The target was the ricin B lectin domain-containing protein of Rhizoctonia solani.

Target sequence: MSTPIPAGKYNIKNLASGSTLDLALANPTEGTLVQGWHANGSEGQKWILKYDTGSTNFITLQNSATMTYVSFTGVGDCVAVIGSQVSRLLQPTKIDTNTYILAAASQPNYVLDILDGKPEDGRPVLLKTGKGVTSQKWVFTSV

Starting nanobody, numbered sequentially along the chain: QVQLQESGGGLVQAGGSLRLSCAASGNPVSRLFMGWYRQAPGKEREFVAAILTNGRKFYADSVKGRFTISRDNAKNTVYLQMNSLKPEDTAVYYCASLLGGYWGQGTQVTVSS

This is the structural model for those sequences.
């Protein structure tokens, strides 16, 4: 079974908002928000995708600027996605060419979503119940 | 651990105003990502407003210009000022801390036509 996304370094864009997955200010501090921001080419908008050892389904996303990970302190509806040295496993599901839903592996009915699906810079990324809406779909572009 | 308690809900005529309060304990609201959500009968919970730790505010399109989120760090309380209320605003309103997924019990707002 092929993996849904090749391991590598990516810019990750929200399909609804058109904004890019961004670690706020490229700040390595625990609990720094992961947010939507206009594409600016910075290392804080580049994410290293790796598979968990022995897995073809579960990935981590590590920020290229800080080496901290996409993470969250709990799993549930409307939980903010943050940067942390403690990674969380994500389960990607392919929806279309380069386009994926990113679920929390421990509870895969919760997926990464951008607050209210809008393009305003600084909008938080949250876990939300998966509904298949465009704000829950992420376009991966190799960098 | 964060505990959240909403208050200020009630019955109001269309065009009226209410102010909801969310008292937090366990952590300062200045360090919490706070939001208001609402749920009408038979509908899914929907986003209303959020205030970030840096003071940035976000609103659902349906409430922009009518609702204002704010916080009072000294009282450890987040507010939702709701003006020009419409029957469509009728719902249970929930305060949430989005960093840890903590929710209050909700306060009912009913807007009569």
């Amino acid at each position: 079974m092929s993996t849904p996304i090749p391991a590598g370094k990516y810019n990750i864009k929200n399909l609804a908002s058109g904004s890019t997955l961004d670690l706020a200010l490229a700040n390595p501090t625990e609990g720094t928000l992961v947010q939507g921001w206009h594409a600016n080419g910075s290392e804080g908008q580049k994410w290293i995708l790796k598979y968990d050892t022995g897995s073809t389904n579960f990935i981590t996303l590590q920020n290229s600027a800080t080496m901290t990970y996409v993470s969250f302190t709990g799993v549930g509806d409307c939980v903010a996605v943050i940067g942390s040295q403690v990674s969380r496993l994500l389960q990607p599901t392919k929806i279309d060419t380069n386009t994926y839903i990113l679920a929390a592996a421990s509870q895969p009915n919760y997926v990464l979503d951008i607050l209210d699906g809008k393009p305003e810079d600084g909008r938080p990324v949250l876990l939300k119940t998966g509904k298949g809406v465009t704000s829950q779909k992420w376009v991966f572009t190799s960098v | 651990q964060v505990q959240l308690q909403e208050s200020g809900g009630g019955l109001v005529q269309a065009g009226g105003s209410l102010r909801l309060s969310c008292a937090a304990s366990g952590n300062p609201v200045s360090r919490l990502f706070m939001g208001w959500y609402r749920q009408a009968p038979g509908k899914e919970r929907e986003f209303v407003a959020a205030i970030l730790t840096n003071g940035r505010k976000f609103y659902a399109d349906s409430v922009k210009g009518r609702f204002t989120i704010s916080r009072d760090n000294a009282k450890n309380t987040v507010y939702l000022q709701m003006n020009s209320l419409k029957p469509e605003d009728t719902a249970v309103y929930y305060c949430a801390s989005l960093l840890g997924g903590y929710w209050g019990q909700g306060t009912q707002v009913t807007v009569s036509s």

All the structures and binding effects described here came from prediction rather than measurement.

The first step combined F33H in CDR1 with R56Q in CDR2. The binder's Phe33 had rested on the target's Ala80, Pro124 and Leu126, while Arg56 made a salt bridge to Glu120 and a hydrogen bond to the Asp121 backbone. According to the structural model, the pair increased binding, and this design became the parent. His33 now lay against the target's Leu33, and Gln56 kept the backbone bond but gave up the salt bridge. These contacts did not explain the gain, and neither swap could be credited alone.

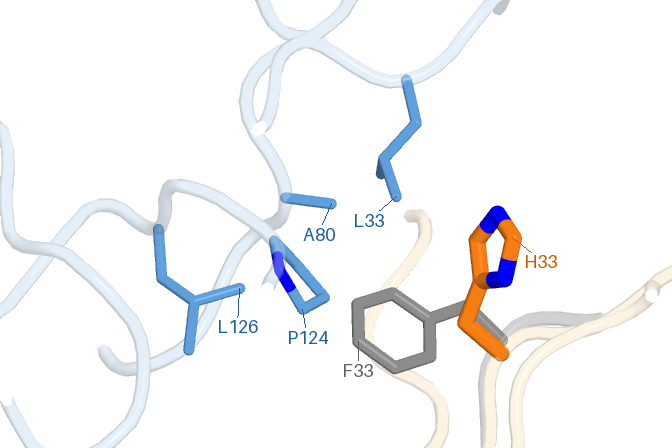
F33H beside the target's Leu33, Ala80, Pro124 and Leu126, with the old side chain gray, the new one orange and target residues blue. Only one of the repeated predictions is pictured each time, with dashes for its possible hydrogen bonds; some don't hold up in repeat predictions, and the text doesn't count them.

Next came F58W in CDR2 and G100L in CDR3. Phe58 had sat against the target's Leu115, Glu120, Gly122 and Arg123, whereas Gly100 only grazed Thr73 and Val79. The prediction pointed to a much worse binder. No reliable pose emerged. Both swaps added bulk, so crowding at either site was a possible cause.

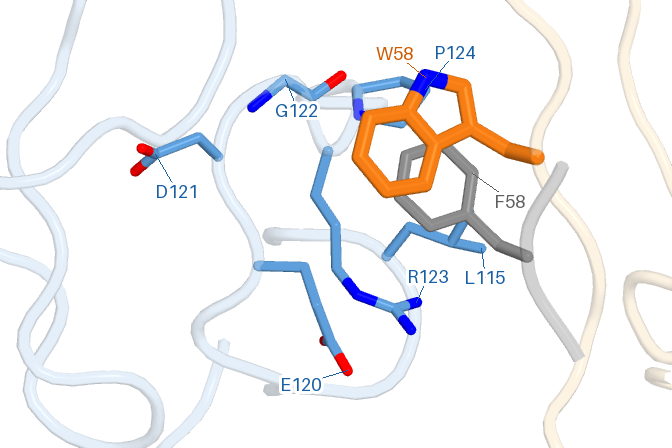
F58W with target residues Leu115 and Glu120 through Pro124.

L52F and Q56E were then tried together in CDR2, where Leu52 lay on the target's Leu33 and Pro124, and Gln56 bonded to the Asp121 backbone. Modelled binding came out far weaker than the parent's, with no dependable placement. Glutamate may have been repelled by the target's Glu120 and Asp121, or the rigid ring at 52 may have fitted poorly.

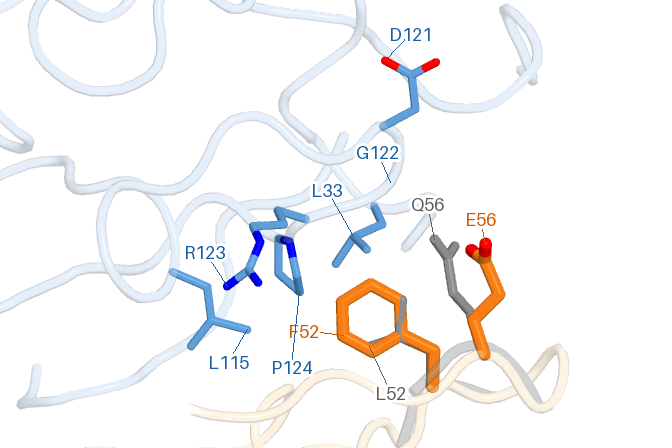
L52F and Q56E laid onto the parent's pose, near the target's Leu33, Asp121 and Pro124.

The following step introduced tyrosines with Q56Y and G101Y. Gln56 had supplied its bond to the target's Asp121, and Gly101 in CDR3 had brushed Asp77 and Val79. According to the prediction, the binder became much worse at holding the target. The complex was too uncertain to interpret, though a large ring might have been awkward in place of either a flexible amide or a glycine.

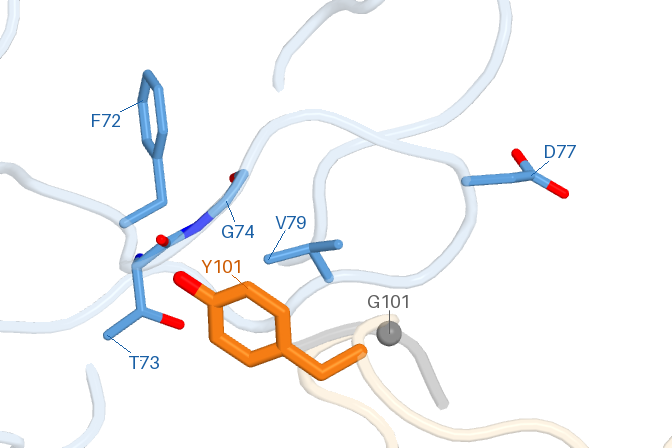
G101Y laid onto the parent's pose, near the target's Thr73, Asp77 and Val79.

G100F with G101L replaced both CDR3 glycines, which had only skimmed the target around Thr73, Asp77 and Val79. In the model, this decreased binding. Phe100 hardly reached Thr73, but Leu101 settled against Gly74, Val75, Gly76 and Val79. The binder's Leu99 also gained a backbone hydrogen bond to Thr73, while its Phe58 lost contact with Glu120. The added packing may have come at the cost of the loop's preferred shape.

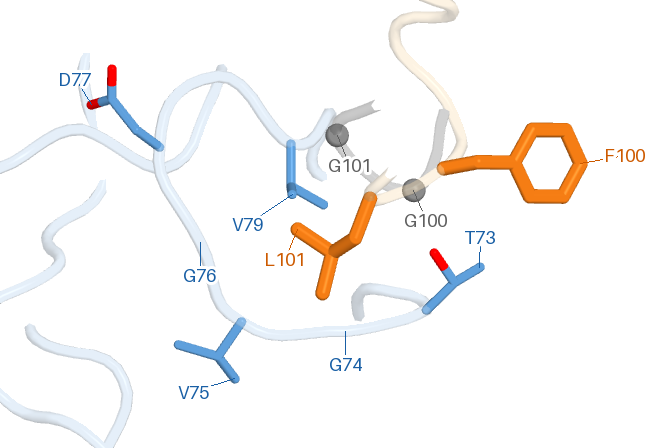
G100F and G101L with target residues Thr73 through Asp77 and Val79.

G101L was then made alone, removing just the glycine beside the target's Asp77 and Val79. The computed result was probably a worse binder. Leucine did lie against Val75, Gly76 and Val79, so more contact was not enough. Glycine can adopt backbone angles that other residues find costly, and CDR3 may have needed that freedom.

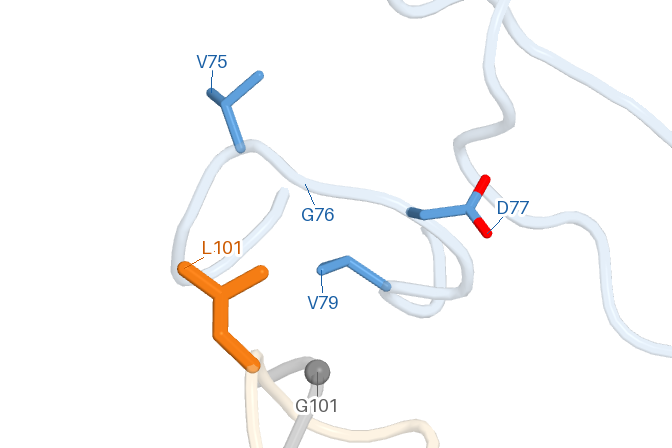
G101L with the target's Val75, Gly76, Asp77 and Val79.

The neighboring swap, G100L, took away the glycine that lightly touched the target's Thr73 and Val79. Predicted binding came out weaker than the parent's. Leu100 found no lasting partner on the target, so it presumably restricted the loop and offered nothing in return.

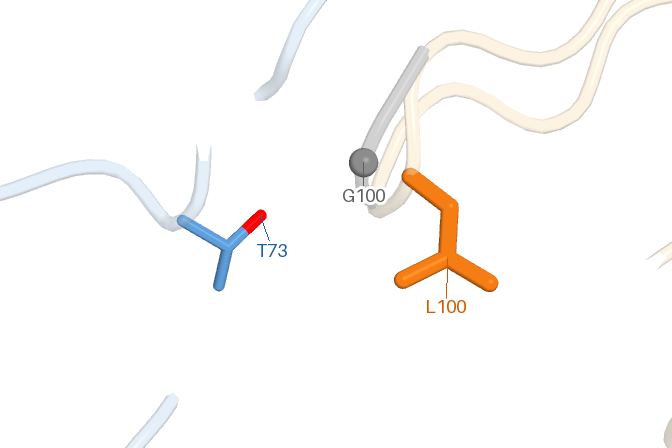
G100L near the target's Thr73.

Another step paired F58D with L98W. Phe58 had covered the target's Leu115 and its loop around Gly122. Leu98, in CDR3, had leaned on Leu126 and made a backbone-to-backbone hydrogen bond with Ala80. The prediction made this variant far worse at holding the target, and gave no trustworthy pose. Aspartate would have put a negative charge near Glu120 in place of a broad nonpolar face, and tryptophan might have crowded the backbone pairing.

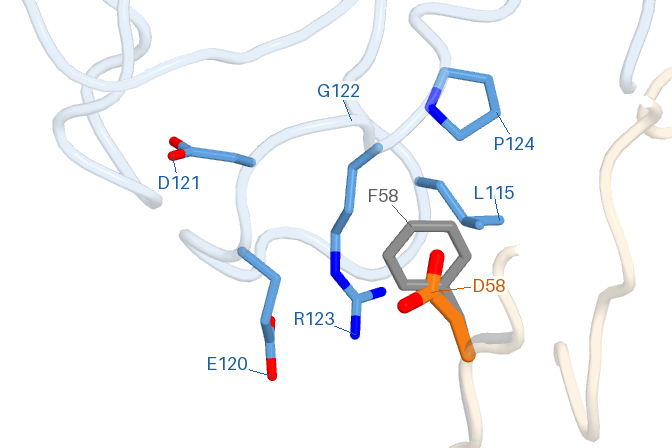
F58D laid onto the parent's pose, with target residues Leu115 and Glu120 through Pro124.

A50R in CDR2 came with L98T. Ala50 had just reached the target's Leu115, and Leu98 had engaged Ala80 and Leu126. According to the structural model, the pair sharply decreased binding, leaving the arrangement unresolved. A long, charged arginine may not have fitted beside Leu115, or threonine may have been too short to cover Leu126.

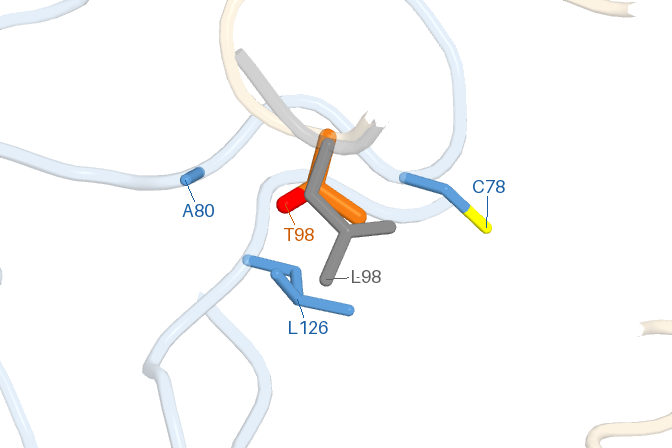
L98T laid onto the parent's pose, with the target's Cys78, Ala80 and Leu126.

L52R and L98H followed, replacing the leucine on the target's Leu33 and Pro124 and the one at Ala80 and Leu126. The prediction indicated a better binder, which became the new parent. Arg52 retained the packing on Leu33 and Pro124 and added hydrogen bonds to Gln35 and the Gly122 backbone. His98 preserved both the Ala80 bond and the Leu126 contact. Arginine, with a greasy stem and a hydrogen-bonding tip, looked well suited to this mixed surface, although its share of the gain was not isolated.

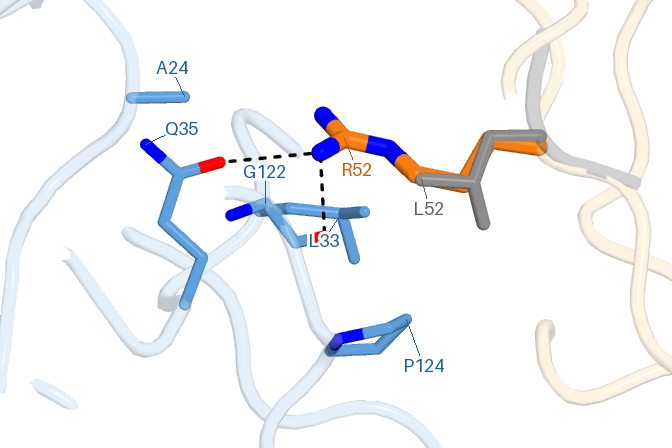
L52R with the target's Ala24, Leu33, Gln35, Gly122 and Pro124.

On this parent, F58K was combined with L99I. Phe58 had spanned the target's Leu115, Glu120, Gly122, Arg123 and Pro124, while Leu99 in CDR3 had no persistent contact. Computed binding came out far weaker, and the nanobody could not be placed with confidence. Losing the ring seemed the likelier cause, since lysine offered no flat face and brought positive charge near Arg123, but L99I could have contributed.

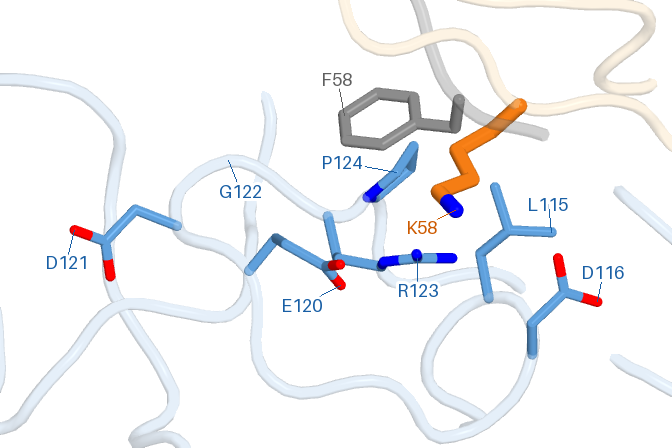
F58K with target residues Leu115, Asp116 and Glu120 through Pro124.

S97G and L99G removed side chains from CDR3. Ser97 had only glanced off the target's Cys78, and Leu99 had no regular partner. According to the prediction, the binder became much worse at holding the target. No convincing pose was found. So little contact was at stake that excess flexibility seemed a better explanation, with glycines now flanking His98 and its backbone bond to the target's Ala80.

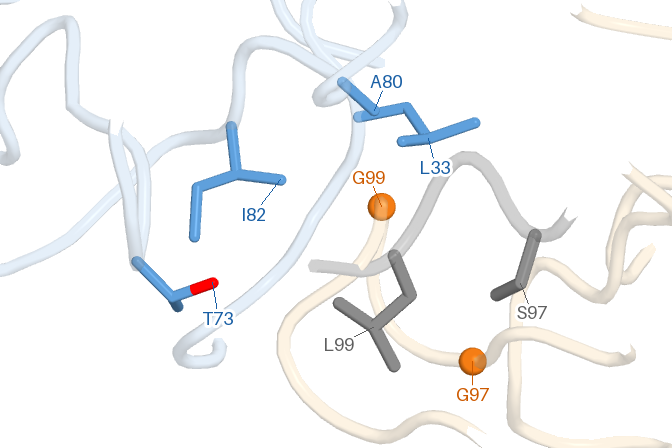
S97G and L99G with the target's Leu33, Thr73, Ala80 and Ile82.

F58L alone replaced the ring lying across the target's Leu115 and the stretch from Glu120 to Pro124. In the structural model, it greatly decreased binding, and no credible pose remained. Because leucine is also hydrophobic, this suggested that the site depended on phenylalanine's size and flat shape.

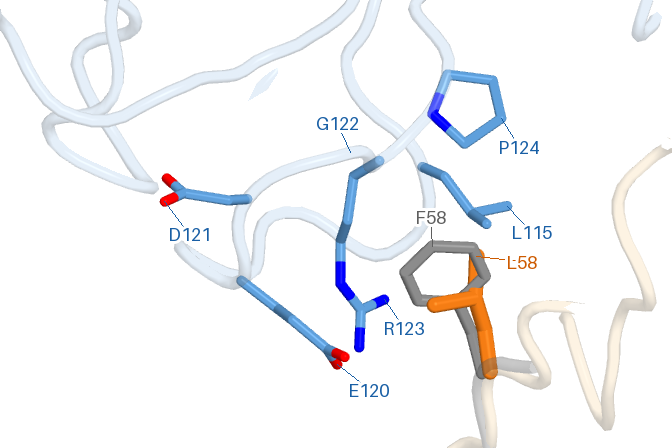
F58L laid onto the parent's pose, with target residues Leu115 and Glu120 through Pro124.

L99T changed a CDR3 leucine that had no consistent contact with the target. By the prediction, this was probably a better binder, and it became the parent. Thr99 made no stable contact either, so the interface gave no direct explanation. A small polar side chain may have suited an exposed position while still restraining the backbone more than glycine would.

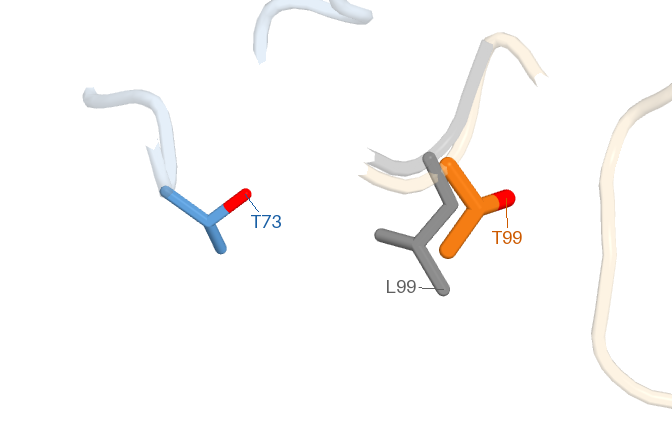
L99T near the target's Thr73.

F58I exchanged the ring on the target's Leu115, Glu120, Gly122, Arg123 and Pro124 for a beta-branched side chain. Predicted binding came out far weaker than the parent's, without a reliable pose. Like leucine, isoleucine probably could not cover the same surface.

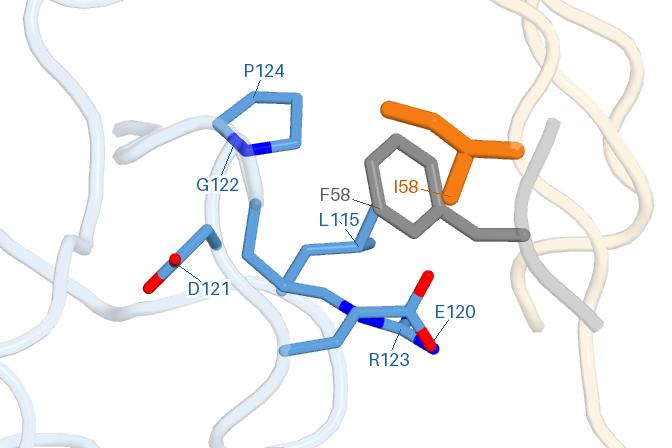
F58I with target residues Leu115 and Glu120 through Pro124.

The best design overall carried F33H, L52R, R56Q, L98H and L99T. It was predicted to bind far better than the starting nanobody, and its interface was modelled with confidence.

Final sequence: QVQLQESGGGLVQAGGSLRLSCAASGNPVSRLHMGWYRQAPGKEREFVAAIRTNGQKFYADSVKGRFTISRDNAKNTVYLQMNSLKPEDTAVYYCASHTGGYWGQGTQVTVSS

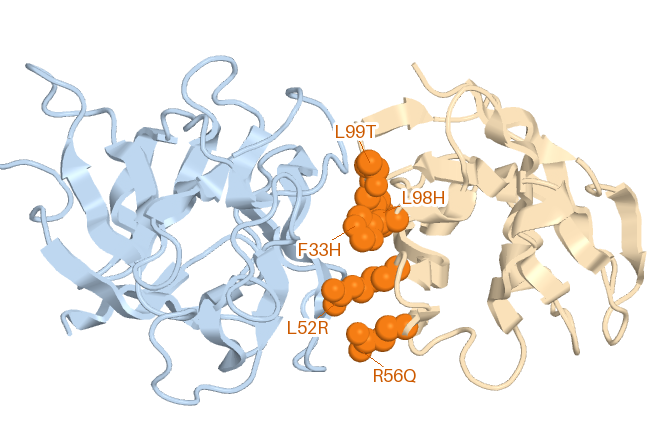
The whole final complex, with the target pale blue, the binder pale orange and side chains that differ from the start as orange spheres.

For this target, the predictions favored phenylalanine at binder position 58, spread over the target's Leu115 and the Glu120 to Pro124 stretch. Around it they favored Arg52, to pack on Leu33 and Pro124 while bonding to Gln35 and Gly122, and a neutral Gln56 bonding to the Asp121 backbone. The binder's His33 lay on Leu33, and its His98 covered Cys78 and Leu126 while pairing with the Ala80 backbone. Support for these arginine, glutamine and histidine choices came only from paired swaps.

The framework, which was never varied, supplied the rest. Its aromatic Tyr37 and Trp103 met the target's Cys78, Trp103 also bonded to the Asp77 backbone, and Phe47 lay on Leu115 and Asp116. Its Glu44, Arg45 and Asp61 formed salt bridges with the target's Lys131, Asp77 and Lys118, respectively.

In CDR3, the predictions favored a small polar threonine at 99 and glycines at 100 and 101. They argued against replacing Phe58, even with another hydrophobic residue, against adding bulk at those glycines merely to gain contact, and against stripping both 97 and 99 down to glycine.